An aspartate set among lysines gives this target site its character. The target is a polyketide cyclase from Bacteroidota, and the sequence shown may be one domain of a longer protein. The binder is a nanobody, a single antibody domain that recognizes its target mainly through three loops, CDR1, CDR2 and CDR3.

Target: MAFQISTSILINAPREKVWAIFSDFKAYPNWNPFIRSITGDLAVNKKFKAEIGTMKFSPTLKVFETNSELTWQGRLLFPGIFDGKHTFLLLENELGGTTFIQKEEFRGMLVPFLKKKLRTEIVAGFEDMNKKMKELVEQSEGK

Starting binder: QVQLVESGGGLVQPGRSLRLSCAASGYTVSDSLSAWYRQAPGKQRELVASINSNGSIYYADSVKGRFTISRDNGKNTVYLQMNSLKPEDTAVYYCNVGLHEYWGQGTQVTVSS

Co-folded model of the target and the binder:
Amino acid sequence: MAFQISTSILINAPREKVWAIFSDFKAYPNWNPFIRSITGDLAVNKKFKAEIGTMKFSPTLKVFETNSELTWQGRLLFPGIFDGKHTFLLLENELGGTTFIQKEEFRGMLVPFLKKKLRTEIVAGFEDMNKKMKELVEQSEGK
Amino acid sequence: QVQLVESGGGLVQPGRSLRLSCAASGYTVSDSLSAWYRQAPGKQRELVASINSNGSIYYADSVKGRFTISRDNGKNTVYLQMNSLKPEDTAVYYCNVGLHEYWGQGTQVTVSS
């Protein structure tokens, strides 16, 4: 019982520049239209606090690979009923740019009942953040 | 009122070093990404180096290995150590904090024989 959403956007900058802005979590409340805050101890296998849309979560950080990947996993409702794994990937393309990917994998007993709503609302949120990331990173490449 | 005061620019010979400073007031430099940009005459402004709130650092390829960005939170100041300077590094250097929101006045760096 797994359901996956994936979005991507091409950012015309090297991964290191994308990562510098992406990993600047203290600044998220000032610009990020989807992830409103990320606070707490950002160490692998530690819980931290995230505010995404109108909801608050305490996910566990699973992967933190500079310039490459950030992955967390957490309960979106109750344990075992509705869980999510969120992955950010930065892939370097042949033109020296970065493909910025957001993935979410949903698991649990409620996934079949929420699938349509999750697809609509979550994709919109991912794409809003993706567009703002592109704007911020590419603004620093000139002017 | 946010103010950024850059200093440390000047005229130097190739191969020498300079250290730029950006002292901030009205804004805590560790609250967001801080950056150094440069703009040569007739060129677009380019990002040289950045350091974000959690210490993650970026350098442009043209300066990697020669320039070092750092931050002193106690002095609320961002630095750019520029070693092995080349004529191509000649530009006005600007400090930026708050993800493009606040900019310094610029300090001229000229590298010439």

Numbering runs sequentially along each chain. The aspartate is D24, in a target loop, with K26 close by. Around them lie small and oily target residues, including A20, I21, F25 and W31, and a helix carrying L136, Q139 and S140. In the starting model, binder D31 pairs its charge with K26, while binder L33, N52 and S53 all touch D24.

Every structure and binding outcome here is a computer estimate drawn from predicted interfaces; nothing has been measured. Each mutant is compared with the baseline, the best design so far, and a mutation stays only if the mutant is predicted to bind better.

## H100S, in CDR3

Is H100S a neutral change as far as binding goes? No, it's predicted to be strongly detrimental, so H100 stays. In the baseline, the histidine side chain hydrogen-bonds the backbone of the target's L136 and rests against Q139 and S140. With S100, the model no longer settles on a trustworthy placement, so no new contacts can be read. Serine is polar too, but much smaller, and probably covers less of this helix.

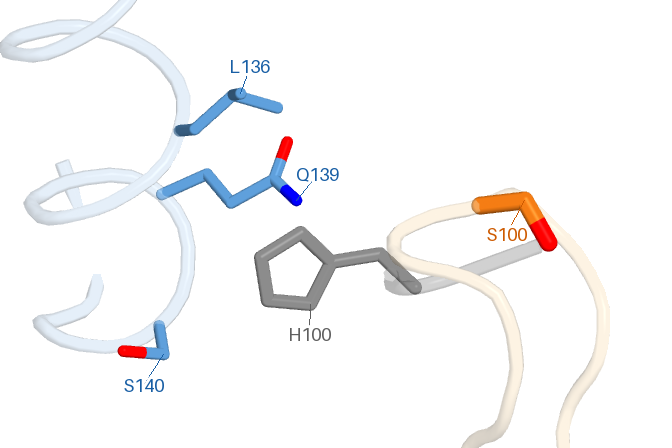
H100S with target residues L136, Q139 and S140 in blue; the old side chain is gray and the new one orange. Only one of the repeated predictions is pictured each time, with dashes for its possible hydrogen bonds; only those that persist from model to model count as bonds in the text.

## L33Y, in CDR1

Does L33Y help or hurt? It hurts, with a large predicted loss, and the baseline keeps L33. Leucine's side chain sits against the target's A20 and I21, and its backbone hydrogen-bonds D24. The Y33 mutant gives no reliable pose, so the fate of those contacts is unknown. Tyrosine is larger than leucine, and the space beside A20 and I21 may not accommodate it.

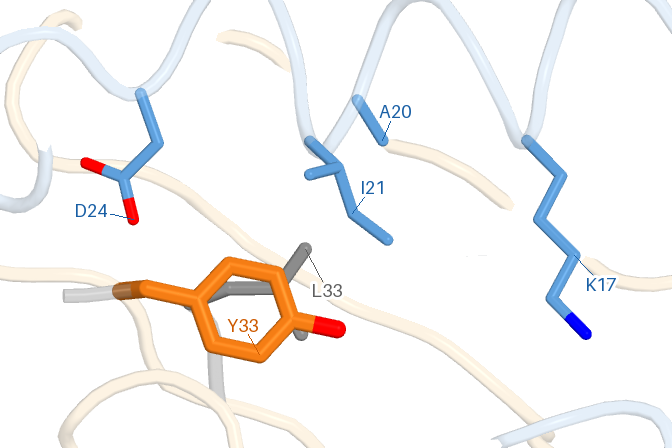
L33Y, with target residues K17, A20, I21 and D24.

## L33R, in CDR1

What's the likely effect of L33R? Likely a large loss in binding, by the model's estimate, and L33 remains. The position is the one that meets the target's A20 and I21 through its side chain and D24 through its backbone. An arginine might be expected to seek out the acidic D24, yet the prediction offers no dependable arrangement in which it does. Arginine is also much longer than leucine, so size is again a plausible obstacle.

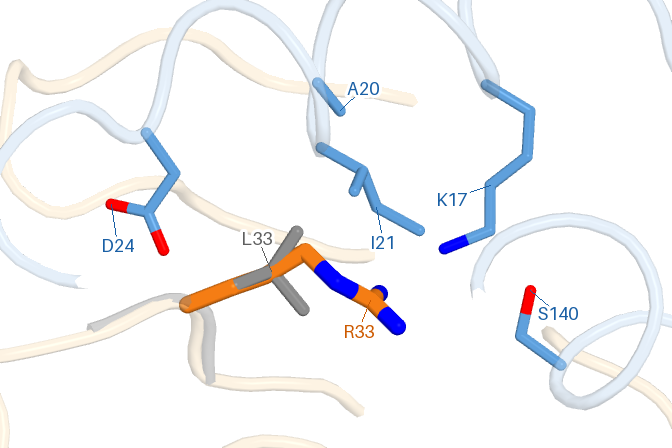
L33R laid onto the earlier design's pose, with target residues K17, A20, I21, D24 and S140.

## S53K, in CDR2

Which better describes the S53K variant: a stronger binder than the baseline, or a weaker one? A much weaker one, according to the prediction, so S53 stays. This serine hydrogen-bonds the target's D24 through its backbone and again through its side chain, and it also touches K26. K53 leaves the model without a confident interface. Lysine lacks serine's short hydroxyl group, which may be what suits this spot.

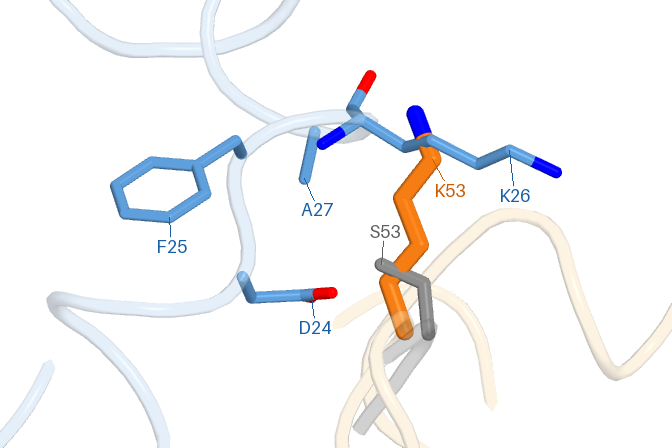
S53K laid onto the earlier design's pose, with target residues D24, F25, K26 and A27.

## H100P, in CDR3

Is H100P neutral for binding? No, it's predicted to be strongly detrimental, and the baseline is unchanged. The histidine's side-chain hydrogen bond to the backbone of the target's L136, and its contact with Q139 and S140, are what the mutation puts at stake. The P100 model yields no firm pose. Proline's side chain is smaller than histidine's and cannot hydrogen-bond, which probably leaves the helix poorly served.

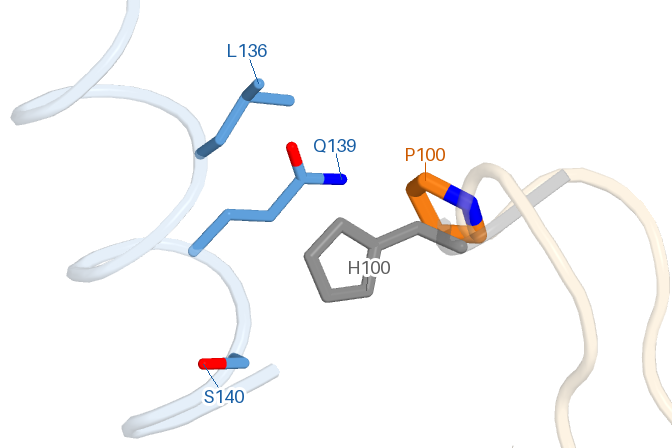
H100P laid onto the earlier design's pose, with target residues L136, Q139 and S140.

## N54R, in CDR2

Does N54R help or hurt? It helps: the mutant is predicted to bind better, and R54 joins the baseline. The old asparagine uses its side chain to hydrogen-bond the backbone of the target's S23. R54 gives that up and lies against F25, L42 and F64 instead. Arginine's longer side chain probably allows it to cover this oily, partly aromatic patch. Elsewhere, binder L99 now also contacts the target's I21 and L136.

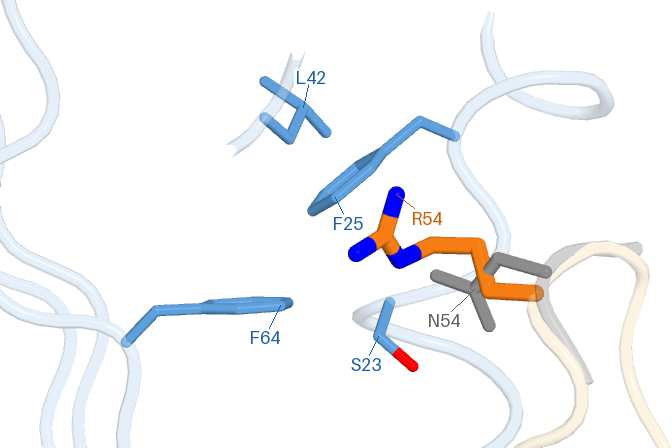
N54R, with target residues S23, F25, L42 and F64.

## L99G, in CDR3

What's the likely effect of L99G? Likely a large loss in binding, as modelled, so the baseline, now carrying R54, keeps L99. That leucine nestles against the target's I21, W31 and L136, all of them oily. G99 brings no confident placement of the binder. Glycine has no side chain to offer such neighbors, so a loss of oily contact is the likely reason.

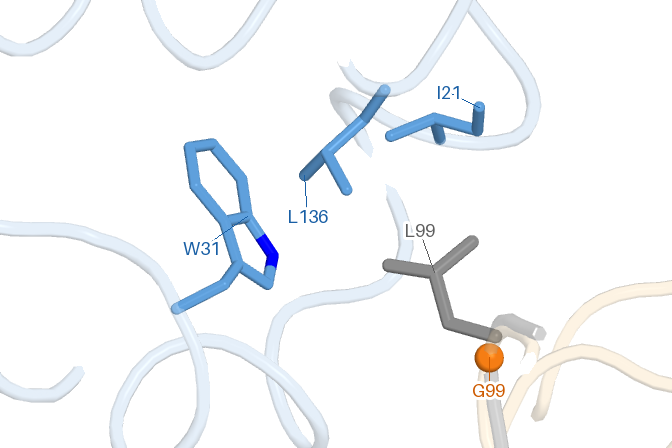
L99G laid onto the earlier design's pose, with target residues I21, W31 and L136.

## S30K, in CDR1

Which better describes the S30K variant: a stronger binder than the baseline, or a weaker one? A far weaker one, the prediction says, and S30 is retained. Neither the serine nor the lysine does more than graze the target's K26. Elsewhere the model even gains contacts: binder N52 touches A20, and binder H100 hydrogen-bonds Q139. Placing a positive charge near K26 could be unfavorable, but the contacts don't account for so large a drop.

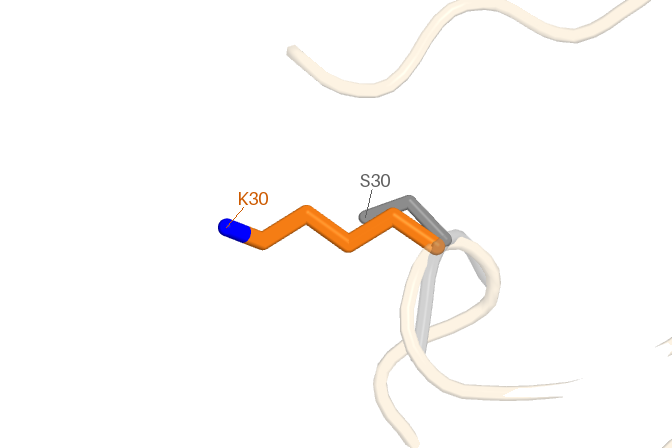
S30K, with no target residue close enough to be drawn.

## S32R, in CDR1

Is S32R a neutral change? No, it's predicted to be strongly detrimental, so S32 stays in the baseline. The serine makes only slight contact with the target's D24 and A27. R32 gains a fuller contact with A27, but shows no salt bridge to D24, the partner its charge might suggest. The longer side chain may be poorly accommodated here, though the contacts alone don't explain the size of the loss.

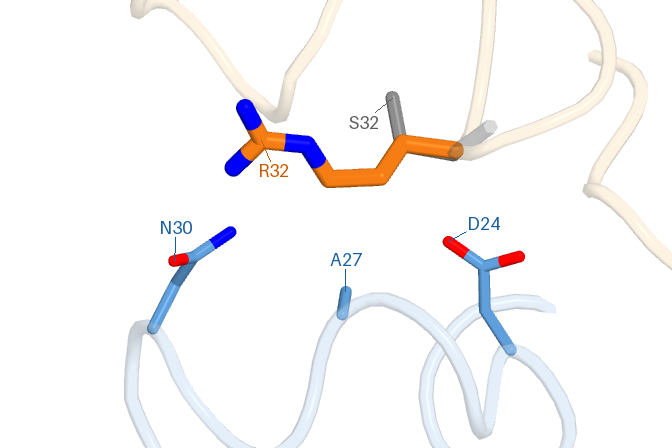
S32R, with target residues D24, A27 and N30.

## N52A, in CDR2

Does N52A help or hurt? It hurts, and the predicted loss is large; N52 is kept. The asparagine side chain hydrogen-bonds both the backbone of the target's A20 and S23, and it also touches D24. With A52, the model finds no pose it can trust. Alanine's small, nonpolar side chain can't replace those hydrogen bonds, which is the likeliest reason for the drop.

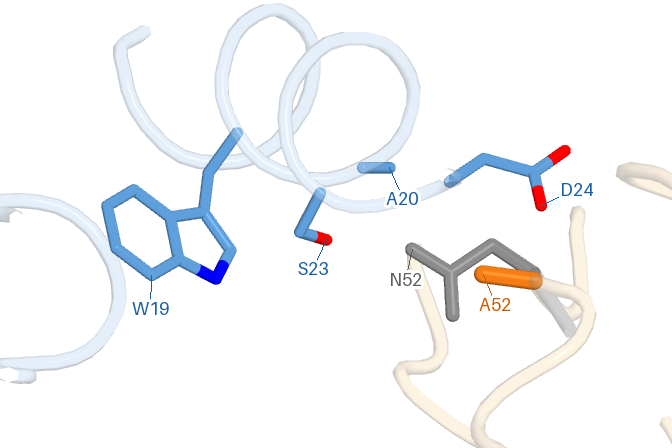
N52A, with target residues W19, A20, S23 and D24.

## S56N, in CDR2

What's the likely effect of S56N? Likely a gain in binding, by prediction, and N56 enters the baseline alongside R54. The serine sits at the edge of the contact area, just brushing the target's W19, A20 and S23. N56 lies against W19 and hydrogen-bonds S23. Asparagine is larger than serine and still polar, so it can probably do more at this edge.

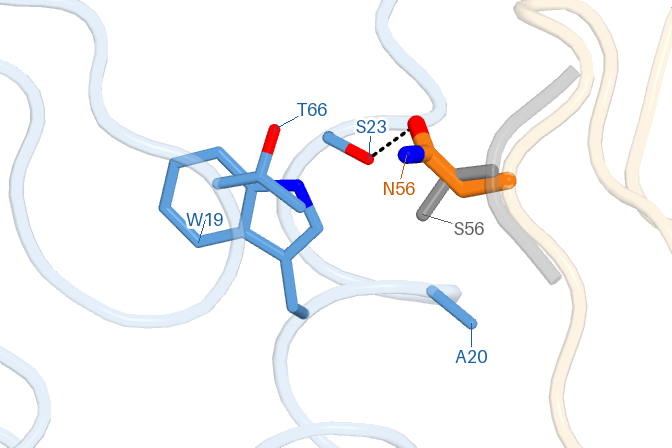
S56N, with target residues W19, A20, S23 and T66.

## L99Y, in CDR3

Which better describes the L99Y variant: a stronger binder than the baseline, or a weaker one? A stronger one, as predicted, so Y99 joins R54 and N56 in the baseline. The leucine already touches the target's I21, W31 and L136. Y99 keeps all three, adds contact with A27 and D24, and hydrogen-bonds D24. Tyrosine pairs a broad aromatic ring with a polar hydroxyl, a likely match for a pocket that is mostly oily but has an acid beside it.

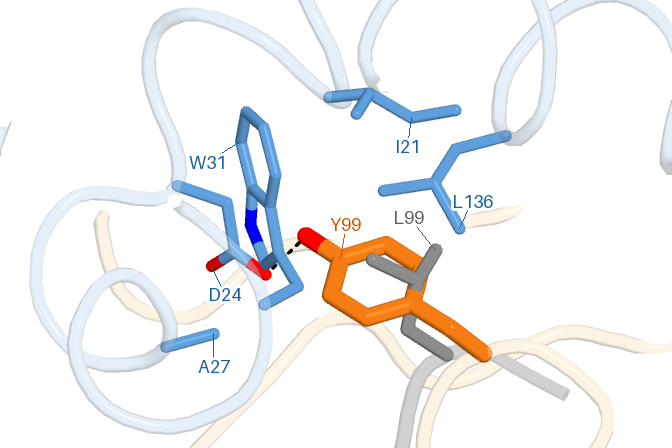
L99Y, with target residues I21, D24, A27, W31 and L136.

## S32M, in CDR1

Is S32M neutral for binding? No, it's predicted to be detrimental, and the baseline keeps S32. The serine only skims the target's D24 and A27, whereas M32 settles against A27. Other binder residues gain contacts too: N52 with A20, R54 with S23 and N56 with W19. The contact list therefore doesn't explain the loss. Methionine, like arginine, is much longer than serine, so bulk may be the shared difficulty at this position.

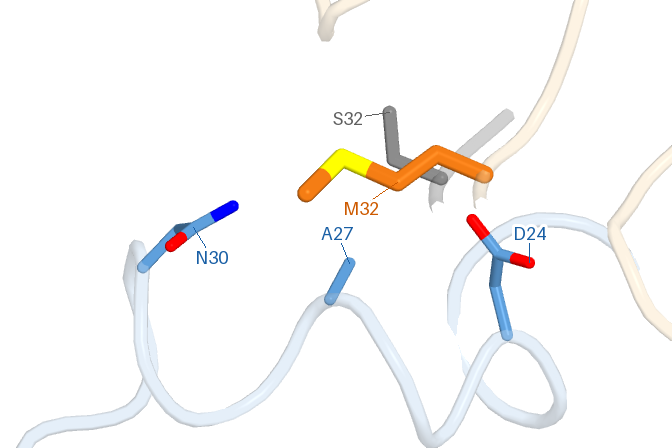
S32M, with target residues D24, A27 and N30.

## N52Y, in CDR2

Does N52Y help or hurt? It hurts, with a large predicted loss, so N52 stays. The asparagine still hydrogen-bonds the backbone of the target's A20 and the residue S23, and still touches D24. Y52 gives no dependable pose. Tyrosine can form hydrogen bonds, but it is far bulkier than asparagine and probably can't take over the same compact role.

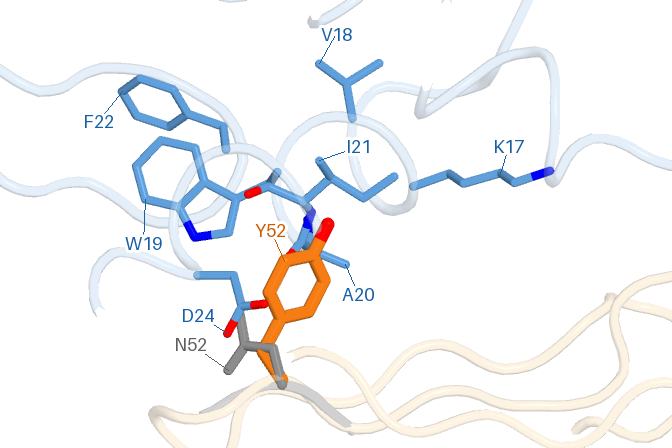
N52Y laid onto the earlier design's pose, with target residues K17, V18, W19, A20, I21, F22 and D24.

## H100T, in CDR3

What's the likely effect of H100T? Likely a loss in binding, the model suggests, and H100 remains. In the current baseline, the histidine rests against the target's Q139 and S140; its earlier hydrogen bond to L136 is no longer listed. T100 keeps no steady contact with the target. New contacts from binder R54 and N56 to S23 don't rescue the prediction. Threonine is smaller than histidine, which probably costs it the reach to this helix.

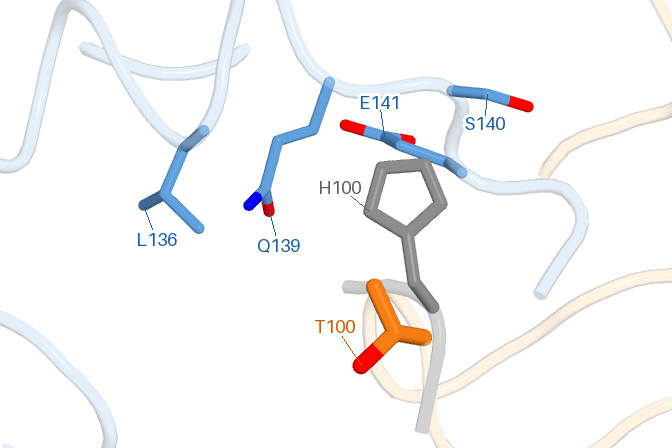
H100T, with target residues L136, Q139, S140 and E141.

## L33F, in CDR1

Which better describes the L33F variant: a stronger binder than the baseline, or a weaker one? A much weaker one, by prediction, so L33 is kept. The leucine holds its place against the target's A20 and I21, with its backbone hydrogen-bonded to D24. F33 leaves the model without a convincing pose. Phenylalanine is as oily as the site could ask for, so lost oiliness is an unlikely cause; its larger size is a better suspect.

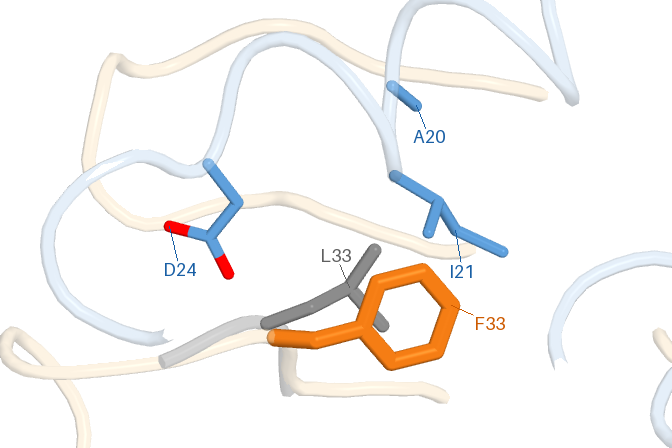
L33F, with target residues A20, I21 and D24.

## S53G, in CDR2

Is S53G a neutral change as far as binding goes? No, it's predicted to be detrimental, and S53 stays. G53 keeps the backbone hydrogen bond to the target's D24 but loses the side-chain one, along with the contact to K26. Binder Y37 and H100 also lose their contact with S140, while N52, R54 and N56 gain contacts with A20, S23 and W19 respectively. The missing hydroxyl is a likely contributor, since glycine has no side chain to supply it.

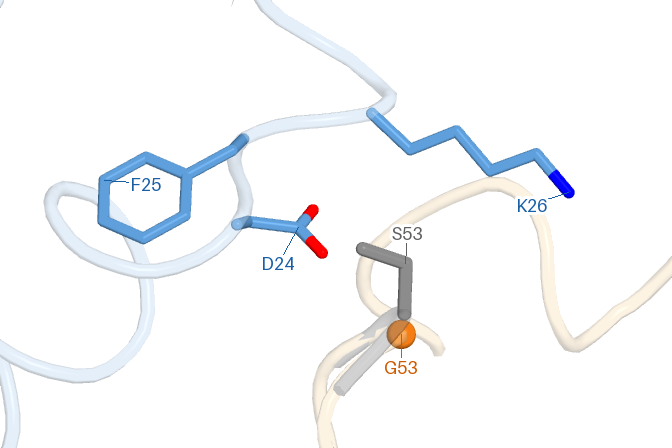
S53G, with target residues D24, F25 and K26.

## The design that remains

The overall best is the starting binder with N54R/S56N/L99Y. It is predicted to bind far better than the start, with a confidently modelled interface.

Final binder: QVQLVESGGGLVQPGRSLRLSCAASGYTVSDSLSAWYRQAPGKQRELVASINSRGNIYYADSVKGRFTISRDNGKNTVYLQMNSLKPEDTAVYYCNVGYHEYWGQGTQVTVSS

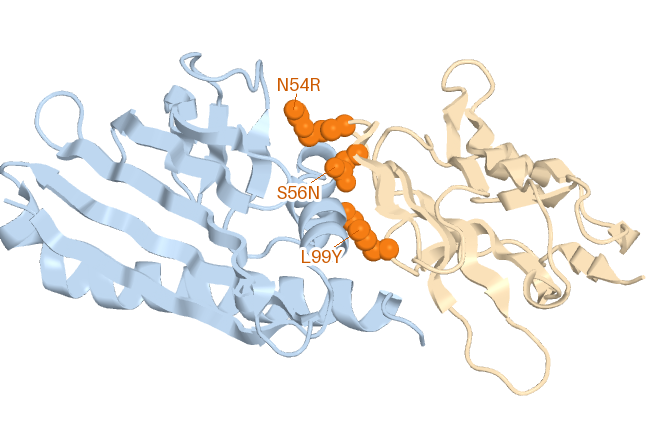
The whole final complex, with the target pale blue, the binder pale orange, and the side chains that differ from the start shown as orange spheres.

## What this target wants from a binder

The predictions favor a compact, polar grip around the target's D24, with larger side chains on the oily surfaces to either side. Binder position 53 favors serine, whose backbone and side chain both hydrogen-bond D24; neither lysine nor glycine serves as well. Position 52 favors asparagine, which hydrogen-bonds A20's backbone and S23, while alanine and tyrosine both fare much worse.

Position 33 favors leucine against A20 and I21. Tyrosine, arginine and phenylalanine all fail there in the model, which points to a limit on size. Position 32 appears to favor a small residue, as arginine and methionine both lose, though their contacts don't show why. Lysine at position 30 is also best avoided, for reasons just as unclear.

Bulk does pay elsewhere. Position 99 favors a large side chain among I21, W31 and L136: glycine loses badly, leucine serves, and tyrosine does better while also reaching D24. Position 54 favors a long arginine over F25, L42 and F64. Position 100 favors histidine beside Q139 and S140, since serine, proline and threonine all fall short.

Position 56 favors asparagine over serine, but with less certainty about the reason: its contacts with W19 and S23 appear when it is introduced, yet are not among the steady contacts of the final model. Binder D31, paired with K26, is untested here, but an acid facing a lysine is sensible chemistry to keep.